# A helical minibinder against an M23 peptidase

The target is an M23 peptidase from Methylobacteriaceae, or possibly one domain of it. Its site consists mostly of strands and loops, with arginines scattered among tryptophans and aliphatic side chains.

Target sequence: MESPAGSVRIARRFCAAALVLATQDAGAQAAPCPRRVPVEAPIARPFGIGLRPLSLTPVLHAGVVYVTRPGLTVRALGDGLVASCKAAGRRGSHLWITQRGGLRLRYGPLSTRLRPHAVVQAGAVLGTTLRTPLTLRGLRHGRWVDPLRAACGPVG

The starting binder, 89 residues long: MDDEEEREEYFEIFLDIMEEVELQPTSAYEVINEHIKDFSKKEQLILVEMRIEELEDNIENNDKFNENQKKMLRIELKQFKKKEKELKQ

Predicted starting complex, target first:
Amino acid sequence: MESPAGSVRIARRFCAAALVLATQDAGAQAAPCPRRVPVEAPIARPFGIGLRPLSLTPVLHAGVVYVTRPGLTVRALGDGLVASCKAAGRRGSHLWITQRGGLRLRYGPLSTRLRPHAVVQAGAVLGTTLRTPLTLRGLRHGRWVDPLRAACGPVG
Amino acid sequence: MDDEEEREEYFEIFLDIMEEVELQPTSAYEVINEHIKDFSKKEQLILVEMRIEELEDNIENNDKFNENQKKMLRIELKQFKKKEKELKQ
């Protein structure tokens, strides 16, 4: 059995849910991912290359951070399957949701009642924000990707 | 503990540490060392190897970093590889 090394295999195991990705008819919901918003709040830190404070060394900001307050509704960016819900101590829970194309999205911290194997549709309520700002990450084929671009690929 | 289950647990810990790295004014090396210092040598090694893998991937496969930025990542990679060697002693 191949042992996972680094982020690639670990992320796949966290969110190893497969079947639900082929949930619904492609194209029937022509509602594009219009603004790709998991929460009604501004983005504090987008995905991309930035600089760390003072040292000014490069960093990949793999998580999109939102300016949230507690109690905002968090919604799924796309159809998927809940792969895991990991408690993070003081940070609440993080949900991993598997979508089509090998995309795994991590939402959190949030308060949620969703269980592993739950099927969600785009726009479905995932939970509510907590005191710590919401972060969204996307993982595809072992690499961090911009979750907002990846969750809503080309129309089709 | 199952090796896969152990790595899943440490992957979440790694992600929490990396959020702090992005906010702190000190070097990533210093921040990571401070956050893992109370873990066992085995646990520290797991987390250090996760950082090494991330750095190697960004250097090798992420064309959005320019050459000067990749040179800086290679400096950090050398620091963590030295730490990895020390932890394996």
């Amino acid at each position: 059995m191949e042992s996972p090394a680094g982020s690639v295999r670990i992320a796949r195991r966290f969110c190893a849910a497969a079947l639900v990705l082929a949930t619904q008819d492609a194209g029937a919901q022509a509602a594009p991912c219009p603004r790709r918003v998991p929460v009604e709040a501004p983005i504090a830190r987008p995905f991309g290359i930035g600089l760390r404070p003072l040292s000014l060394t490069p960093v990949l900001h793999a998580g999109v951070v939102y300016v949230t307050r507690p109690g905002l509704t968090v919604r799924a960016l796309g159809d998927g399957l809940v792969a895991s819900c990991k408690a993070a101590g003081r940070r609440g829970s993080h949900l991993w949701i598997t979508q089509r194309g090998g995309l795994r999205l991590r939402y959190g911290p949030l308060s949620t009642r969703l269980r592993p194997h739950a099927v969600v549709q785009a726009g479905a309520v995932l939970g509510t924000t907590l005191r710590t700002p919401l972060t969204l990450r996307g993982l595809r084929h072992g690499r961090w990707v911009d979750p907002l671009r990846a969750a809503c690929g080309p129309v089709g | 503990m199952d090796d896969e289950e152990e790595r899943e647990e440490y992957f979440e810990i790694f992600l929490d540490i990396m959020e702090e790295v992005e906010l702190q004014p000190t070097s990533a090396y210093e921040v990571i060392n401070e956050h893992i210092k109370d873990f066992s040598k085995k646990e520290q090694l797991i987390l250090v190897e996760m950082r090494i893998e991330e750095l190697e991937d960004n250097i090798e496969n992420n064309d959005k970093f320019n050459e000067n930025q990749k040179k800086m990542l290679r400096i950090e990679l050398k620091q963590f590889k030295k730490k990895e060697k020390e932890l394996k002693q």

All structures and binding outcomes here come from computation, and none has been measured. Every swap is in the binder, and each mutant is built on the working design, the best one up to that point.

## Helix 1 and the loop before helix 4

With E4D/E9R/L15V/F65A, predicted affinity falls sharply from that of the starting design. Binder L15 originally lies against the target's R106 and W144, loop residue F65 covers its I49, P58, V59 and L60, and E4 pairs with its R13. The mutant has no reliable pose. Trimming both hydrophobic side chains is a plausible cause, though the swaps cannot be separated.

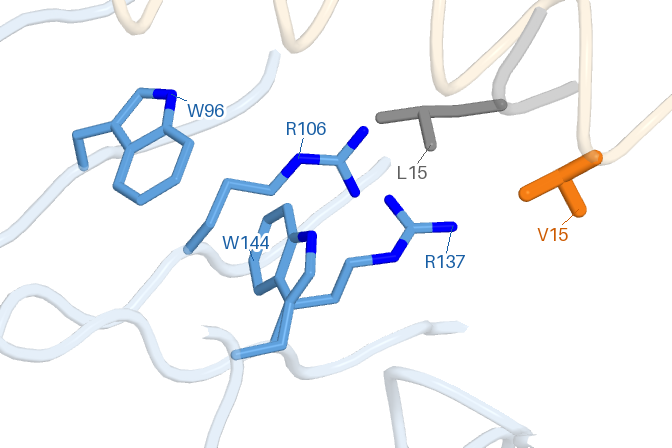
L15V near the target's W96, R106 and W144, with the old side chain gray, the new one orange and target residues blue. Here and below, any dashes link polar atoms that lie close in one sampled model; the discussion ignores those that don't recur across predictions.

In the E4D/E12W/Q24E/N62Q mutant, modelled recognition of the target is far poorer, and no convincing complex forms. E12, on helix 1, normally hydrogen-bonds to the target's W96 and forms a salt bridge with its R106. A bulky, neutral tryptophan cannot replace that carboxylate, which may contribute to the loss.

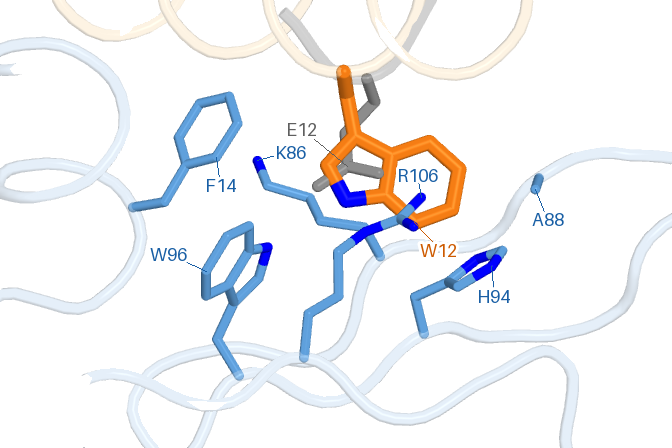
E12W laid onto the earlier pose, near the target's K86, W96 and R106.

Once A28D/N62Q/K64L/F65V is introduced, the binder is predicted to be weaker. The pose shifts, and D28 in helix 2 gains a salt bridge to the target's R52. However, L64 loses the lysine's contact with target I49, and V65 only grazes that residue. The new charge pair apparently cannot make up for uncovering the hydrophobic patch.

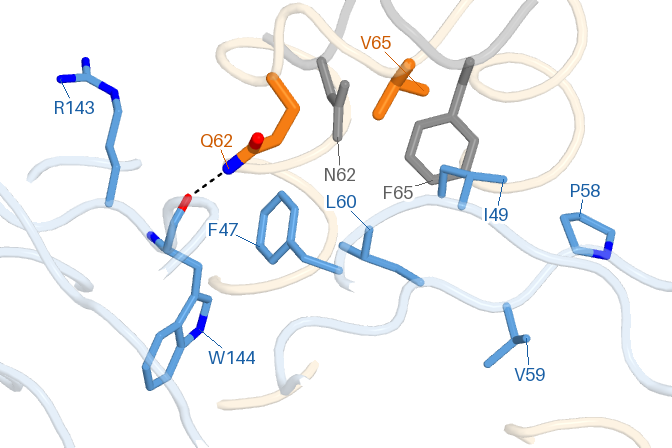
F65V and N62Q near the target's I49, P58, V59 and L60.

## Helix 3 and the target's R143

Assessed computationally, L23S/E54Q/D57F greatly underperforms the working design. Binder L23 and E54 have little or no contact to lose, whereas D57 in helix 3 forms a salt bridge with the target's R143. With no dependable pose to inspect, that lost charge is the natural suspect.

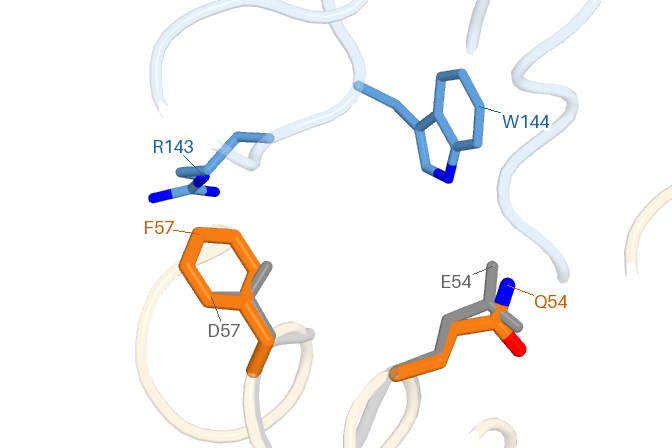
D57F and E54Q laid onto the earlier pose, beside the target's R143 and W144.

D57F alone probably leaves the binder holding the target far less tightly, again without a settled pose. This swap is therefore sufficient for a large predicted loss, presumably because a phenyl ring offers the target's R143 neither a negative charge nor a hydrogen-bond acceptor.

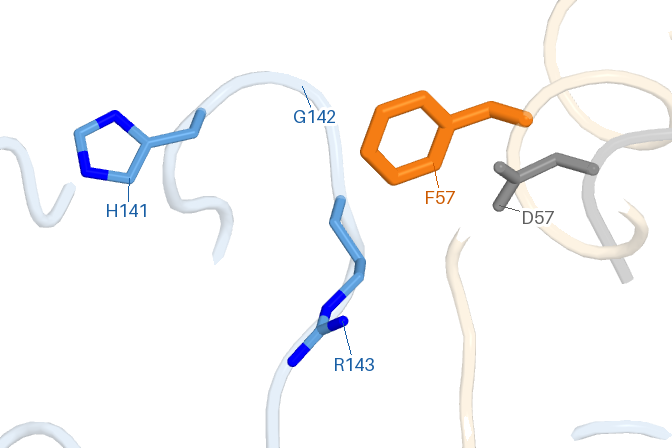
D57F beside the target's H141, G142 and R143.

## The end of helix 1 and the adjoining loop

Against the target, E22L/A28Y/F65Y is predicted to perform much worse than the working design, and it cannot be placed reliably. Binder E22 pairs with the target's R45 and hydrogen-bonds to its H61, and leucine can do neither. Y65 also brings a hydroxyl to a nonpolar patch, so there are several possible causes.

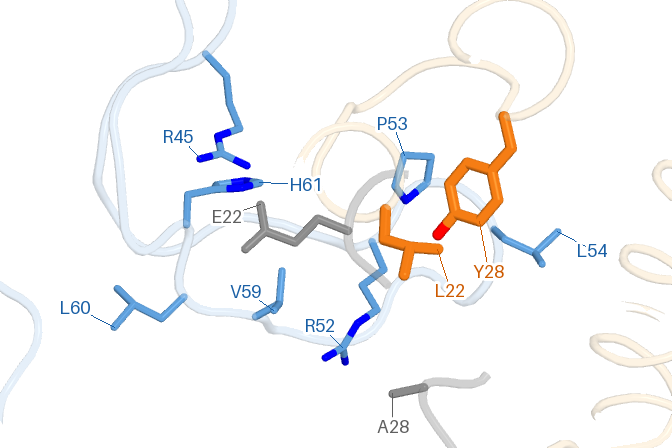
E22L and A28Y near the target's R45, R52 and H61.

Following E19D/L23S/E53N/M72F, computed affinity increases, and this becomes the working design. The shorter D19 keeps the salt bridge to the target's R137 but gives up its R45, while N53 loses contact with its A5. In helix 4, F72 rests on target T57 and P58, as methionine did. The pose shifts, and binder E54 gains a hydrogen bond to target W144. The new seating may help, but no single swap can take the credit.

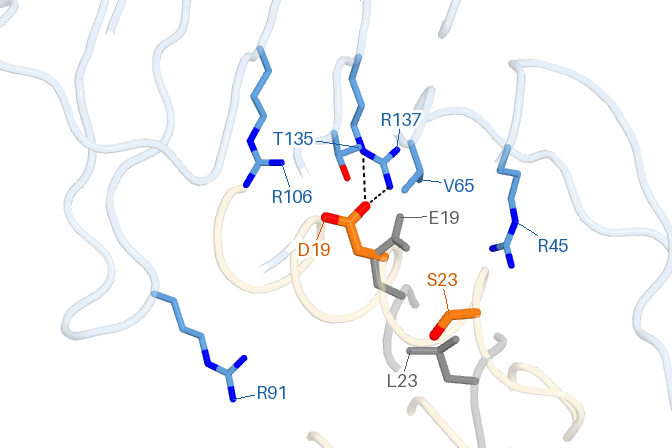
E19D and L23S near the target's R45, R106 and R137.

In the E22Q/T26L/D57Q mutant, predicted recognition is poorer. Q22 still touches the target's R45 and H61 but loses the salt bridge that E22 now makes with its R137. Q57 lets go of target R143, and L26 merely brushes target R52, as threonine did. Amides seem to be inadequate substitutes for acids facing these arginines.

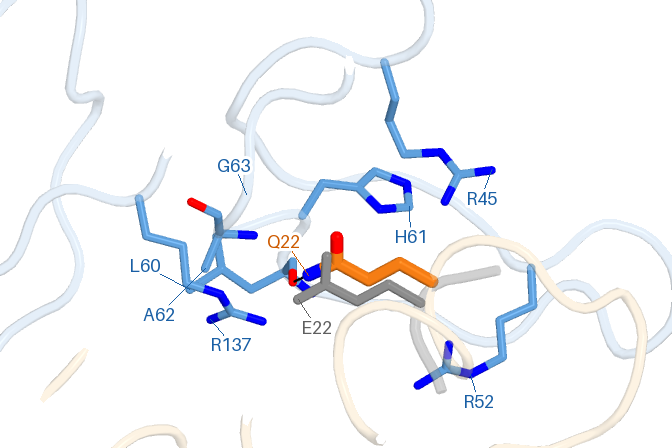
E22Q among the target's R45, H61 and R137.

With F11D/D19Y/E22Q/M50R in place, the binder is expected to be far weaker, and it finds no credible pose. Binder D19 and E22 both pair with the target's R137, and both lose their charge. D11 also puts a carboxylate where phenylalanine lay against target W96 and W144. Either change could be costly.

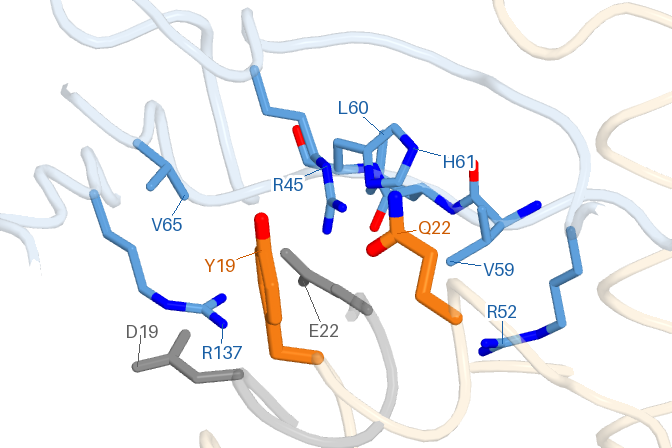
E22Q and D19Y laid onto the earlier pose, near the target's R45, H61 and R137.

Q24A, assessed by prediction, outperforms the working design and is carried forward. This loop residue hydrogen-bonds to the target's R52 through its own backbone, so alanine keeps the bond. Elsewhere, binder E22 gains contact with target A62 and the G63 backbone, and binder E8 bonds to target S3. The smaller side chain may let the loop and neighbouring helix settle more comfortably.

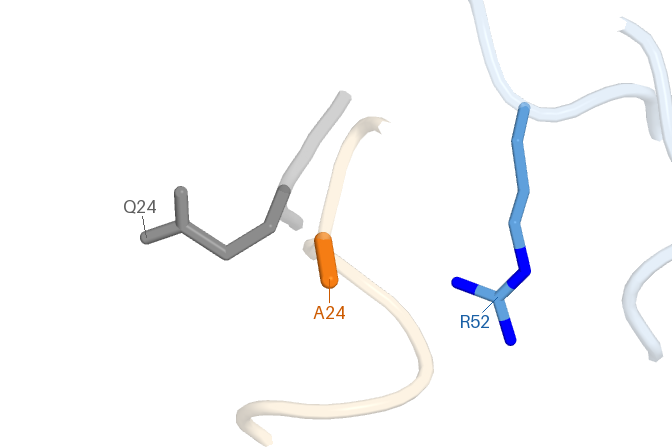
Q24A beside the target's R52.

## Both flanks of the target's W144

M18L/D57F/K64Y probably leaves the binder attached much less tightly. Here a pose is available: F57 leans on the target's R143 without the salt bridge, Y64 reaches its F47, and L18 remains marginal. As the binder shifts, its P25 and T26 lose their contacts with target S55 and L54. The added aromatic packing seems a poor exchange.

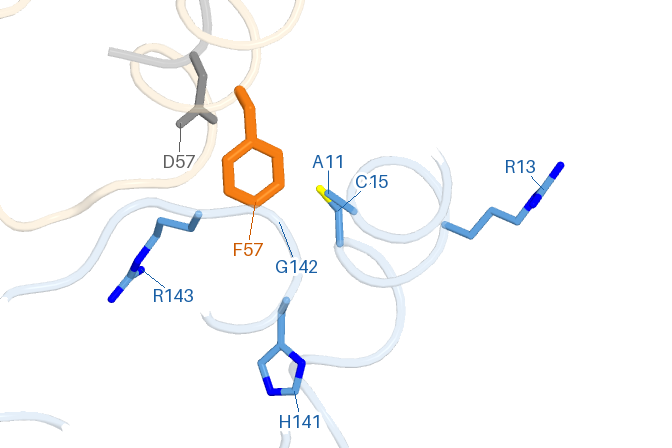
D57F near the target's R13, G142 and R143.

Against the target, M50N/N53Q/D57W performs worse than the working design in the model. All three sit in helix 3, but N50 and Q53 make no lasting contact. W57 lies against the target's R143, and the shifted pose costs binder E8 its salt bridge to target K86. Tryptophan, like phenylalanine and glutamine, appears unable to stand in for the aspartate.

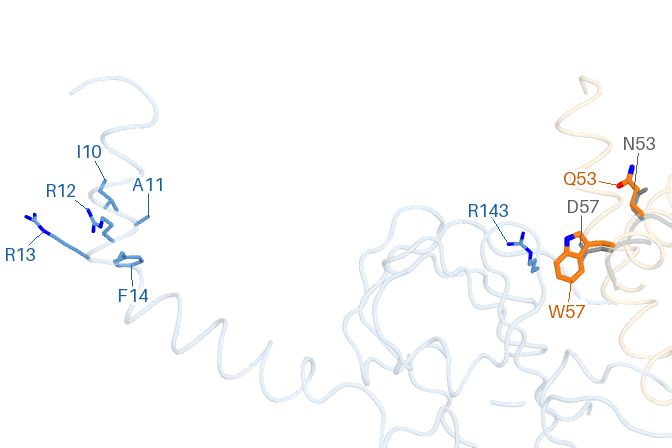
D57W and N53Q near the target's R12, R13 and R143.

Predicted affinity after L15D drops steeply, leaving no trustworthy pose. Binder L15 nestles among the target's W96, R106 and W144. An acid might look attractive beside arginine, but the tryptophans probably need a sizeable nonpolar partner, and burying a charge against them is expensive.

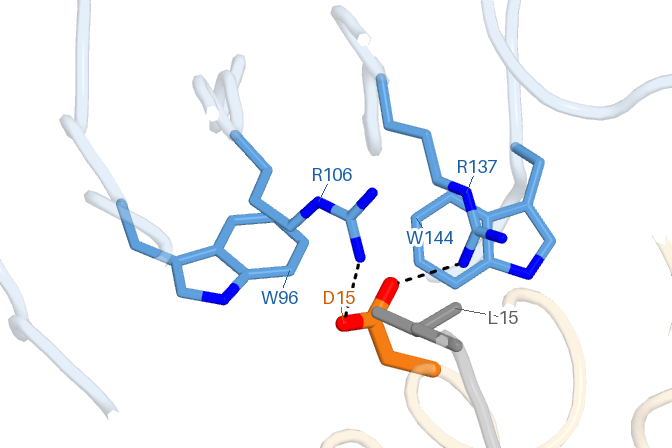
L15D among the target's W96, R106, R137 and W144.

In the D2Y/F11Q/D19Y mutant, computed recognition is poorer. Q11 loses the phenylalanine's packing on the target's W96 and W144, and Y19 trades the salt bridge to its R137 for contact with its V65. Binder position 2 stays clear of the target. Both losses on helix 1 probably count, in unknown shares.

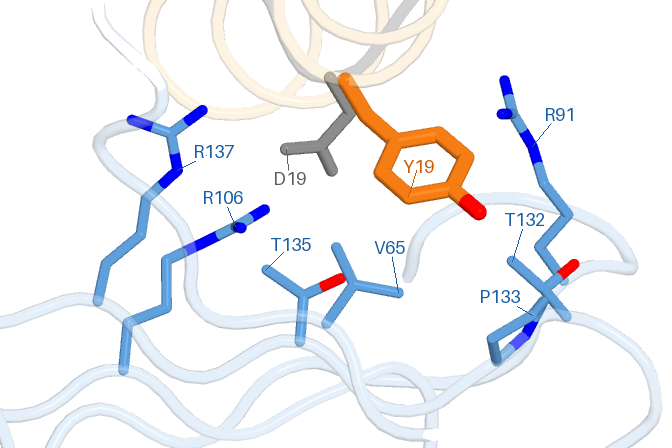
D19Y near the target's V65, R106 and R137.

Once I32M/E54Q/N58Q is introduced, the binder is predicted to be much tighter, and this becomes the working design. In helix 3, Q54 packs against the target's W144 in place of the earlier hydrogen bond, and the longer Q58 reaches the W144 backbone. M32, in helix 2, makes no steady contact. The pose shifts, bringing binder F11 onto target L139 and binder E22 onto target L60, while binder E8 disengages. A closer fit around W144 is a reasonable explanation, although none of these swaps is tested alone.

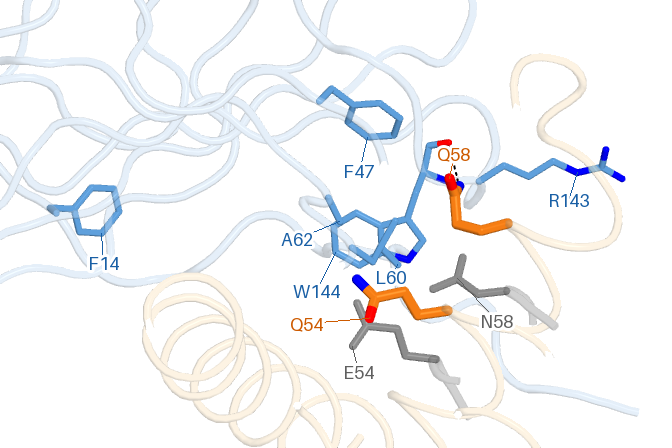
E54Q and N58Q near the target's L60, R143 and W144.

## Helix 1 against the target's strands

When modelled, E22P underperforms the working design by a wide margin and has no clear pose. Binder E22 now lies on the target's L60 and H61, bonds to its A62 backbone and pairs with its R137. Proline removes the carboxylate and may also distort the end of helix 1.

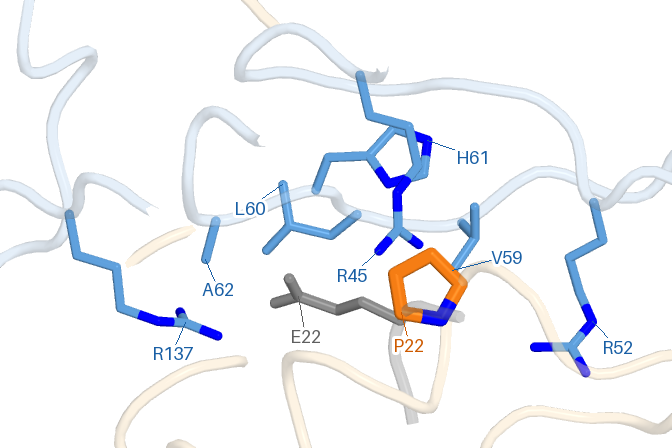
E22P near the target's L60, H61, A62 and R137.

E8K/F11A/L55Y/D57T probably leaves the binder gripping far less tightly, with no well-defined complex. Binder E8 and L55 have little contact at stake. Alanine, however, removes the ring that covers the target's W96, L139 and W144, and threonine replaces an aspartate that now touches its R143 and bonds to the W144 backbone. Those two swaps are the likelier causes.

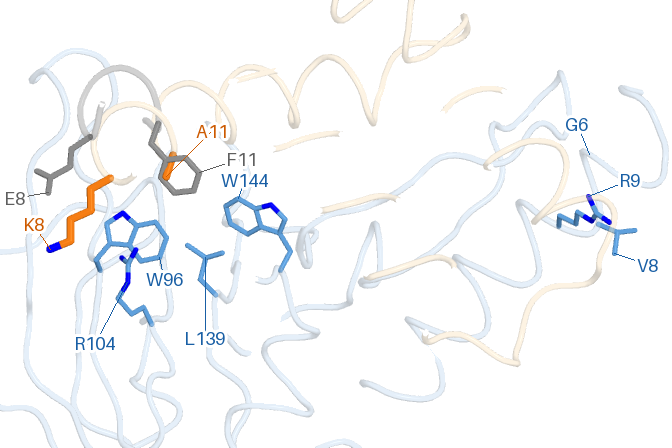
F11A and E8K near the target's W96, L139 and W144.

Against the target, E9D/E22Q/A24V/S27R is computed to perform far worse than the working design, and its placement is uncertain. D9 shortens an acid paired with the target's K86, Q22 neutralizes a partner of its R137, and V24 and R27 add bulk and positive charge near its R52. Any of these could contribute.

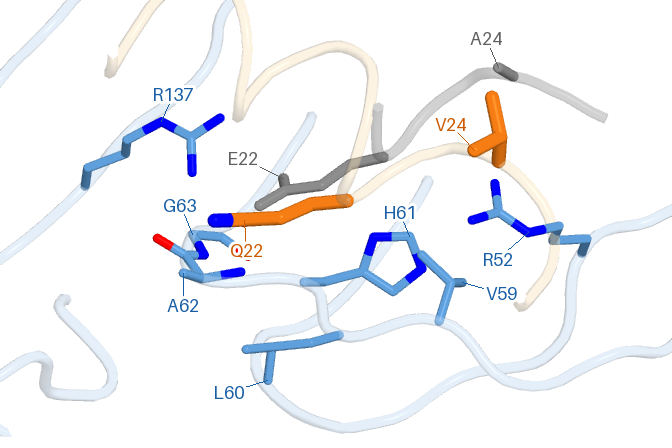
E22Q and A24V laid onto the earlier pose, near the target's R52, H61 and R137.

## What the target wants

The best design carries E19D/L23S/Q24A/I32M/E53N/E54Q/N58Q/M72F. It is predicted to bind far better than the start, with a confidently modelled interface.

Its sequence: MDDEEEREEYFEIFLDIMDEVESAPTSAYEVMNEHIKDFSKKEQLILVEMRINQLEDQIENNDKFNENQKKFLRIELKQFKKKEKELKQ

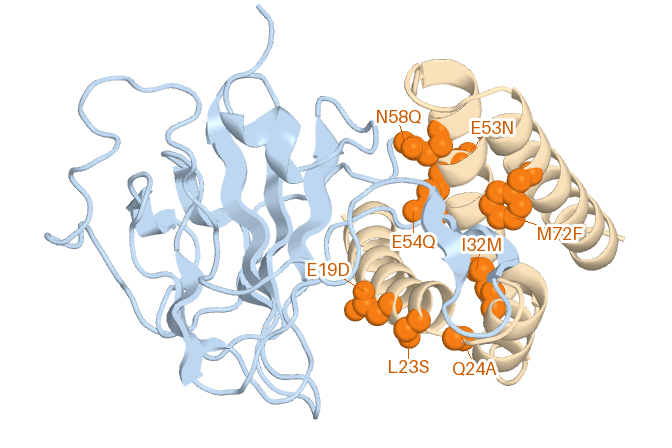
The whole final complex, with the target pale blue, the binder pale orange and the side chains that differ from the start as orange spheres.

The predictions favor hydrophobic side chains on two patches. Binder F11 and L15 cover the target's W96 and W144, while binder F65, F72 and L73 gather around its I49 and the stretch from P58 to L60.

Around these patches they favor acids: binder E9 facing target K86, E12 and D16 facing R106, D19 and E22 facing R137, and D57 beside R143. Binder glutamines 54 and 58 suit the target's W144, and a small residue at binder position 24 suits a loop that holds target R52 through its backbone.

The predictions argue against a charge at binder position 15, an aromatic ring at 57 and proline at 22, each supported by a single swap. Less directly, they discourage shrinking binder F11 or F65 and neutralizing the acids that face the target's arginines.